# A nanobody against the helix end and C-terminal tail of a DUF4250 protein

The surface this nanobody covered ran from the end of a helix, across a turn and short strands, and out along the C-terminal tail of its target, a DUF4250 domain-containing protein from Bacteroidales. Every structure here was computed rather than measured, as was every gain, loss or tie.

Target sequence: MDYLPKNPAILVSSVNMLLRDEEFDTLESLCYHFNEDVEKLKAYLHDAGYVYSEEQHQFRPIGFDD

Starting nanobody: EVQLVESGGGLVQAGGSLRLFCAASGFTVSSYWISWLRQAPGKRREWVALISKLGITFYADSVKDRFTISRDNAKNTVSLQMNSLKPEDTAIYFCARLKPSAESYRDSSYDYWGQGTQVTVSS

Here is the predicted structure of the unmutated complex.
Amino acid sequence: MDYLPKNPAILVSSVNMLLRDEEFDTLESLCYHFNEDVEKLKAYLHDAGYVYSEEQHQFRPIGFDD
Amino acid sequence: EVQLVESGGGLVQAGGSLRLFCAASGFTVSSYWISWLRQAPGKRREWVALISKLGITFYADSVKDRFTISRDNAKNTVSLQMNSLKPEDTAIYFCARLKPSAESYRDSSYDYWGQGTQVTVSS
């Protein structure tokens, strides 16, 4: 994968897959690889309705853990 | 002053449809996450649906595929189309605005609430 998808739902599934499959240890290393800003990525996905779980190293829809 | 006003509630037979509206004033609906929640008699308020700033929609499992949340930015409104209504959908329906830093849709995550509109589904 050379570039991260722009569609929010596809972006979440791609990032979550890369983190789950241990291709990257942290969201920071993933963002560094794709030349992306961690806080900008988090804010973009938050605007779309997704929140990052530091504990689980995954983006999930708001309210997933409720 | 921020206000949310629900409308469109009423009495409908099971299997019927109803459309609720949430009119916002004092803020732009596309700048916030907006939820519909409902409270049945004697029960806790439960989350129903959410539309994000970017227009992405999320639904509780109990209403998925029957309810559709949508937004009209020109009218500054959010609506809830409710199809295939069941008696268990009977409740007061509220629209509410999430705080900008919200990470959940628990009641404490909302800074403004409408007064609610009654939906009654008869068998």

Numbering is sequential along each chain and follows no antibody scheme. All mutations were made in the nanobody, and each round was compared with the parent, meaning the best design up to that point.

## CDR3 and CDR2

Round 1 paired S104E with Y105D in CDR3. The starting nanobody could not be placed reliably on the target, so none of its residues had assignable contacts. The note on this pair was that predicted binding went down. The variant could not be placed either. Added negative charge may have suited this acidic target poorly, though neither mutation could be blamed alone.

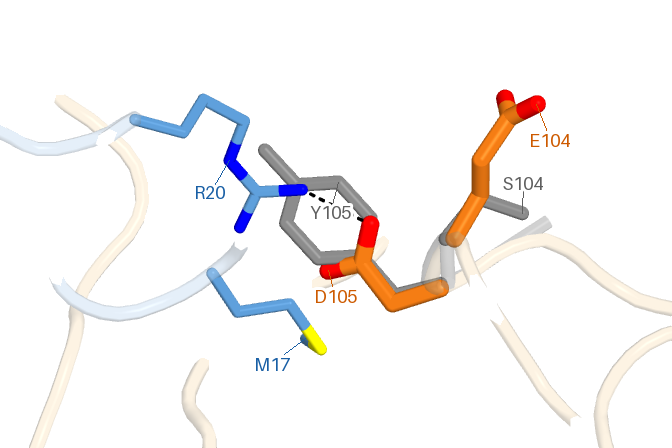
S104E and Y105D near target M17 and R20, with the old binder laid onto the new pose, old side chains gray, new ones orange and target residues blue. Only one of the repeated predictions is pictured each time, with dashes for its possible hydrogen bonds; the discussion ignores those that don't recur across predictions.

Round 2 tried S52I in CDR2, where the serine's partners were unknown. The variant was expected to bind less tightly than the parent. No dependable structure showed why, although isoleucine both removes a hydroxyl and demands more room.

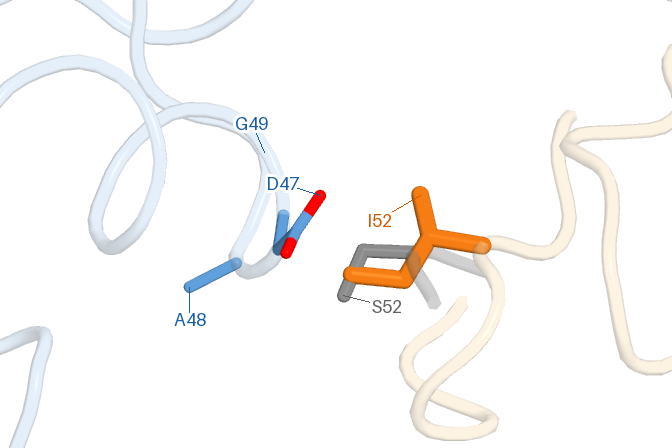
S52I beside target D47, A48 and G49.

Round 3 reversed the charge next door with K53D, again without known contacts. The predicted outcome was a loss of binding. The binding mode stayed unresolved, but repulsion from the acidic target was a plausible cause.

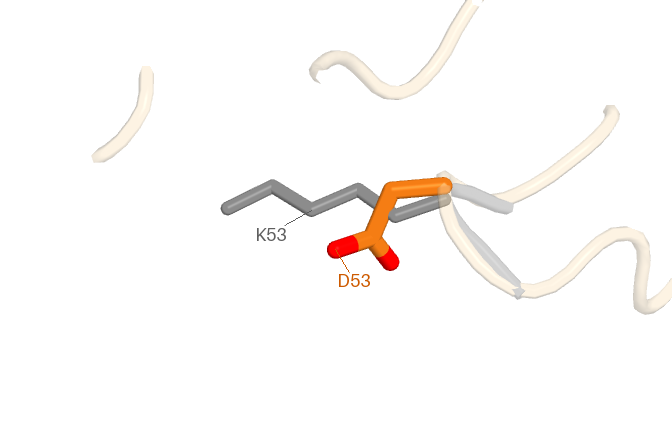
K53D, with the old binder laid onto the new pose and no target residue close enough to draw.

Round 4 made L50I, at a CDR2 leucine with no assigned partners. The binder with L50I underperformed the parent in the prediction. This swap keeps the size and moves the branch closer to the backbone, so shape may have mattered, but there were no contacts to check.

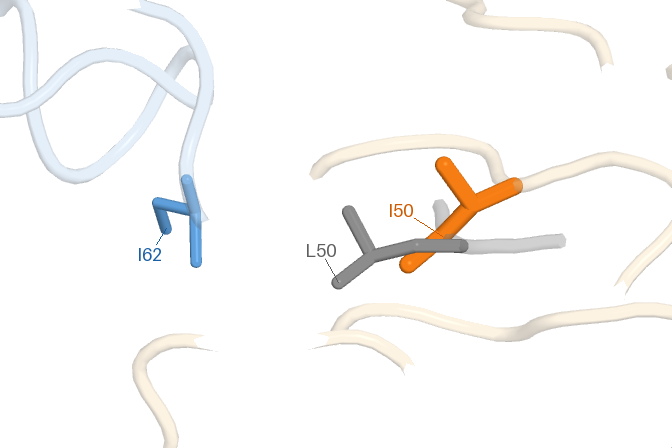
L50I beside target I62.

Round 5 combined I56R and F58K, replacing two hydrophobic CDR2 residues whose contacts were undefined. The sequence containing both was modelled to bind more loosely. Its placement was also uncertain. Trading nonpolar surface for long, charged side chains may have been costly at either position.

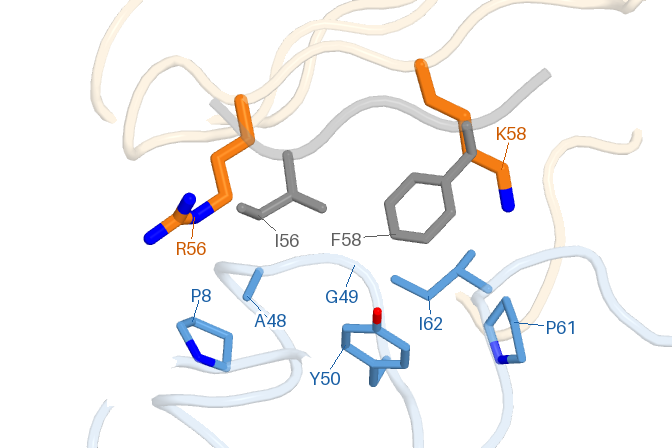
I56R and F58K with target P8, A48, G49, Y50, P61 and I62.

Round 6 changed the same phenylalanine on its own, with F58L. The model expected binding to fall. No trustworthy contacts emerged, but the result suggested that hydrophobicity alone was not enough at this position.

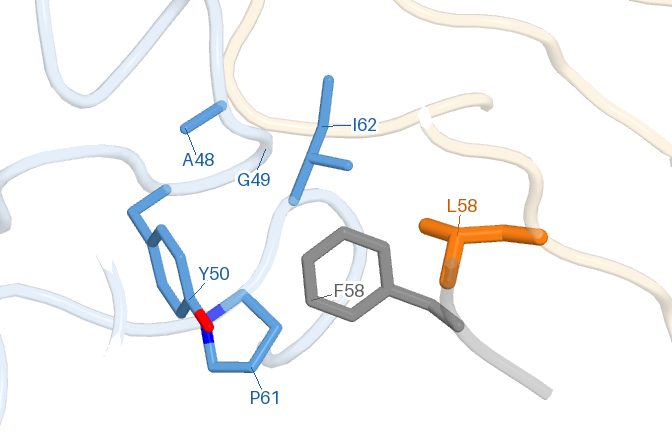
F58L with target A48, G49, Y50, P61 and I62.

Round 7 took the other member of that pair and made I56F. Here the computed binding went down. The complex remained poorly defined, leaving only the guess that a ring fitted less well than the compact isoleucine.

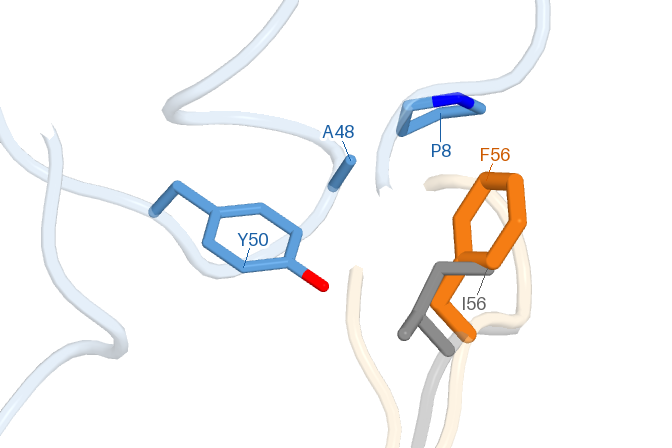
I56F beside target P8, A48 and Y50.

## Along the CDR3 loop

Round 8 introduced P100Y, at a proline with no established contacts. The variant was predicted to bind less tightly, so the starting sequence remained the parent. There was no reliable structure to interpret, though proline's restricted backbone may have helped shape the loop.

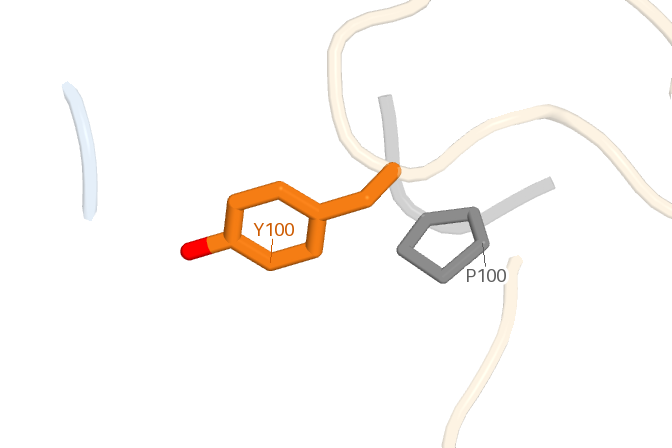
P100Y, with no target residue close enough to draw.

Round 9 tried Y105V, where the tyrosine's partners were likewise unknown. The computed outcome was a gain in binding, and this variant became the parent. The nanobody now had a well-defined position, with V105 resting against target I62 and G63 and its backbone hydrogen bonding to target D66. Tyrosine was perhaps too bulky for this spot. The aspartate in round 1 was also small, but that double mutation would have put negative charge near target D66.

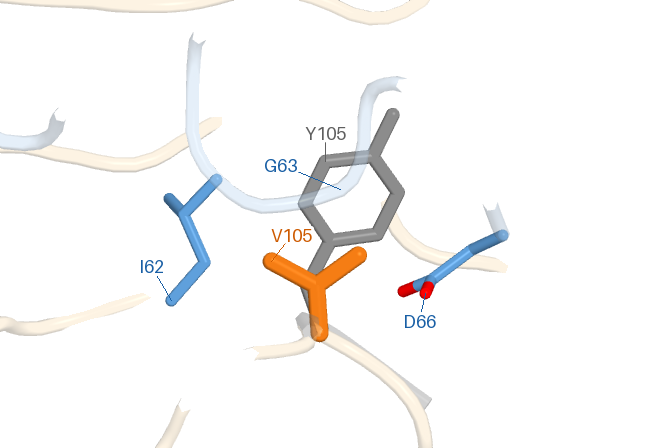
Y105V beside target I62, G63 and D66.

Round 10 made S104T, at a serine that only grazed target I62, G63 and D66. The binder with S104T roughly matched the parent in predicted binding and was not kept. Threonine made fuller contact with target D66, but an extra methyl group beside a charged residue apparently offered little.

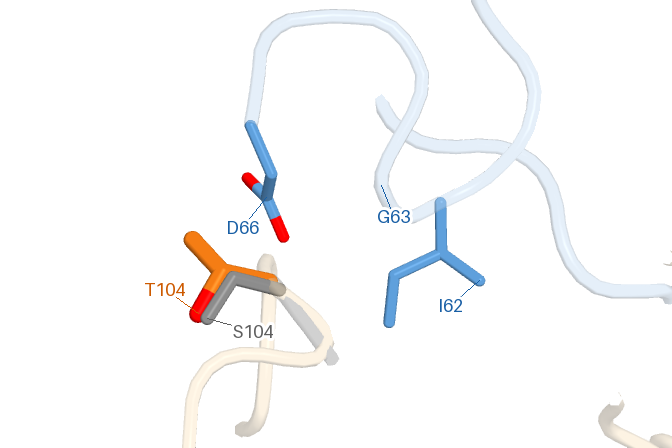
S104T beside target I62, G63 and D66.

Round 11 combined S101G and V105N. S101 had brushed target H46, while V105 lay against target I62 and G63 and bonded through its backbone to target D66. The sequence containing both was predicted to bind more tightly and became the parent.

G101 still brushed target H46, and N105 kept the contact with target I62 and the bond to target D66, but no longer met target G63. Elsewhere, binder L50 lost contact with target I62, and binder R106 lost its salt bridge to target D66. These contacts did not explain the gain. Glycine and asparagine both tolerate unusual backbone angles and may have relaxed the loop, but neither was tested alone.

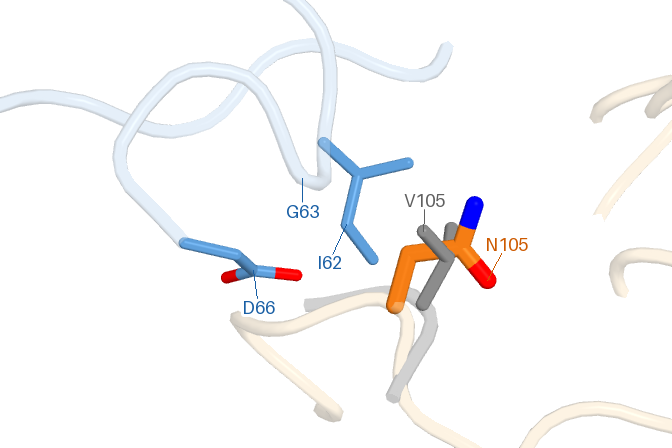
V105N beside target I62, G63 and D66.

## The helix end and the adjoining strands

Round 12 paired K53R with L98D. K53 had sat against target D47, forming both a salt bridge and a backbone-to-backbone hydrogen bond with it, while L98 in CDR3 lightly touched target I62. The note on this pair was that predicted binding went down sharply. The variant could no longer be placed reliably. Arginine may have fitted poorly despite keeping the charge, or aspartate may have been unwelcome near the nonpolar target I62.

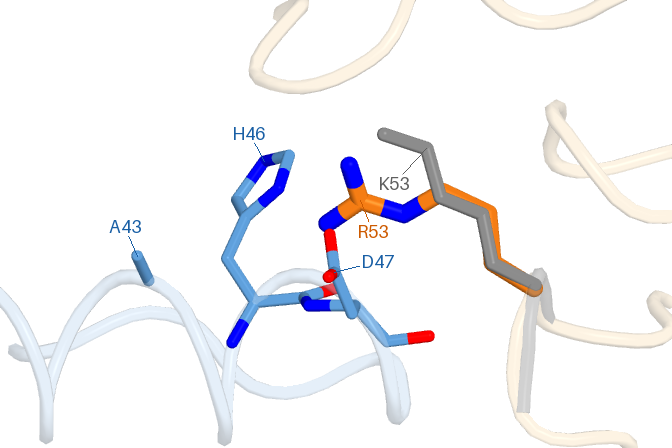
K53R near target A43, H46 and D47, with the variant laid onto the earlier design's pose.

Round 13 tried F58L in the current parent, where the phenylalanine lay against target G49, Y50 and P61. The variant was expected to bind far less tightly than the parent. It also lost any well-defined binding mode. A flat ring can cover a shallow surface of glycine, tyrosine and proline, which leucine probably could not do as well.

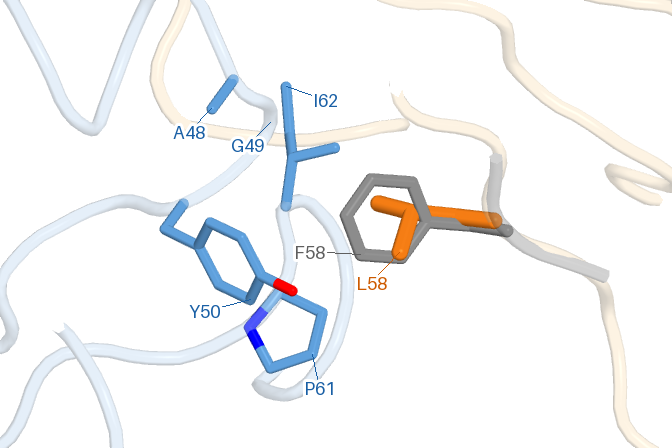
F58L with target A48, G49, Y50, P61 and I62.

Round 14 made W33F in CDR1. The tryptophan had contacted target H46, G49 and I62 and hydrogen bonded to the backbone of target H46. The predicted outcome was a large gain in binding, and the mutation was carried forward. Phenylalanine gave up the hydrogen bond, kept the other contacts and added target D47, while binder N105 lost contact with target I62. The smaller ring may have let the helix end seat more snugly, outweighing the lost bond.

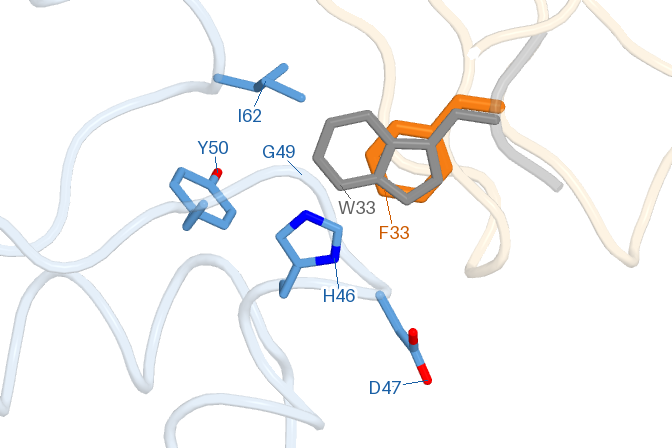
W33F with target H46, D47, G49, Y50 and I62.

Round 15 tested F58I, replacing the ring that covered target G49, Y50 and P61. The binder with F58I was predicted to underperform the parent by a wide margin. Isoleucine still reached target G49 and P61 but missed target Y50. Together with the leucine results, this suggested that the patch needed the breadth of an aromatic ring.

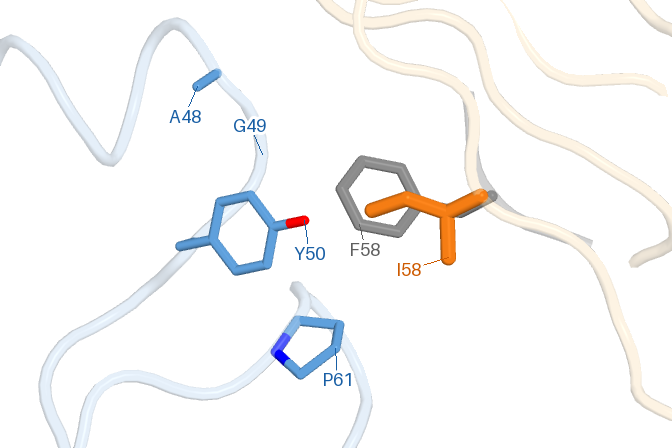
F58I with target A48, G49, Y50 and P61.

Round 16 tried L54F in CDR2. The leucine had nestled against target Y44, D47 and A48, with a backbone-to-backbone hydrogen bond to target D47. The sequence containing L54F was modelled to bind more loosely. Yet phenylalanine kept all those interactions and added target P8, and binder N105 gained a hydrogen bond to the backbone of target I62. The contacts did not account for the loss, though the larger ring may have introduced strain.

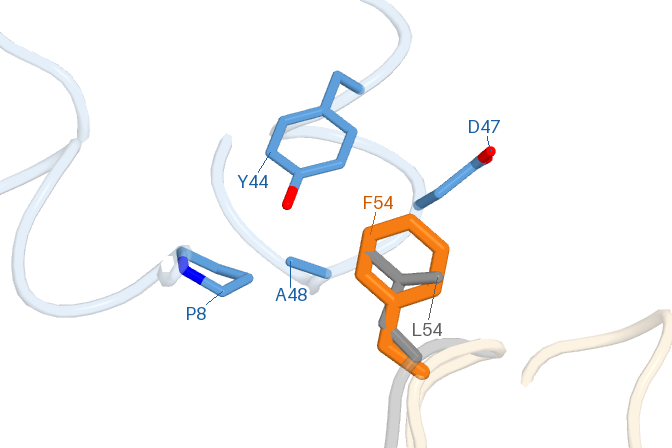
L54F with target P8, Y44, D47 and A48.

Round 17 made E103Q in CDR3, where the glutamate had leaned on target V51. The model expected binding to hold about level, and the parent was retained. Glutamine only skimmed target H46, V51 and I62. Binder N105 regained contact with target I62 as binder F33 lost it. The charge at binder position 103 seemed to matter little.

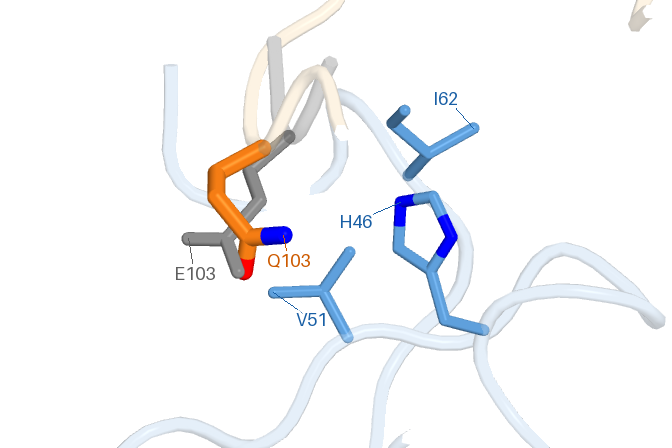
E103Q with target H46, V51 and I62.

## The whole interface

The best design was the round 14 variant, which differed from the start by W33F, S101G and Y105N. It was predicted to bind far better than the start, with a well-defined interface.

Final nanobody: EVQLVESGGGLVQAGGSLRLFCAASGFTVSSYFISWLRQAPGKRREWVALISKLGITFYADSVKDRFTISRDNAKNTVSLQMNSLKPEDTAIYFCARLKPGAESNRDSSYDYWGQGTQVTVSS

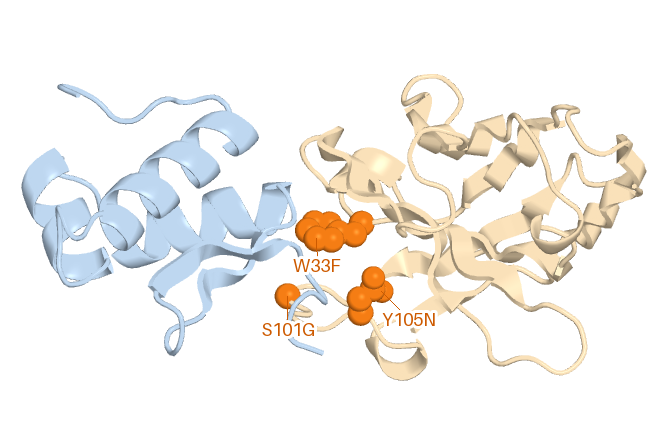
The whole final complex, with the target pale blue, the binder pale orange and side chains that differ from the start as orange spheres.

The predictions favored a binder that gripped the target's helix end with CDR2. That meant a small polar S52 hydrogen bonding to the backbone of target D47 and A48, and a positive K53 pairing with target D47. It also meant aliphatic L54 and I56 around target A48, with L54 reaching target Y44. Phenylalanine was the preferred residue among those tried at binder positions 33 and 58, where F33 covered target H46, D47, G49 and I62, and F58 covered target G49, Y50 and P61.

In CDR3, the backbones of binder A102 and N105 hydrogen bonded to target H46 and D66 respectively, while binder E103 met target V51 and binder R106 met target D66. The predictions favored keeping the binder's P100 and using a modest, uncharged side chain at 105, with the G101 and N105 combination doing best. Conservative changes at 103 and 104 made little difference.

The changes to avoid in the binder, on these predictions, were removing the ring at 58, adding bulk at 52, 54 or 56, and swapping L50 for isoleucine. New acidic residues also looked risky, since every variant that added one had weaker predicted binding, although only K53D tested such a change alone.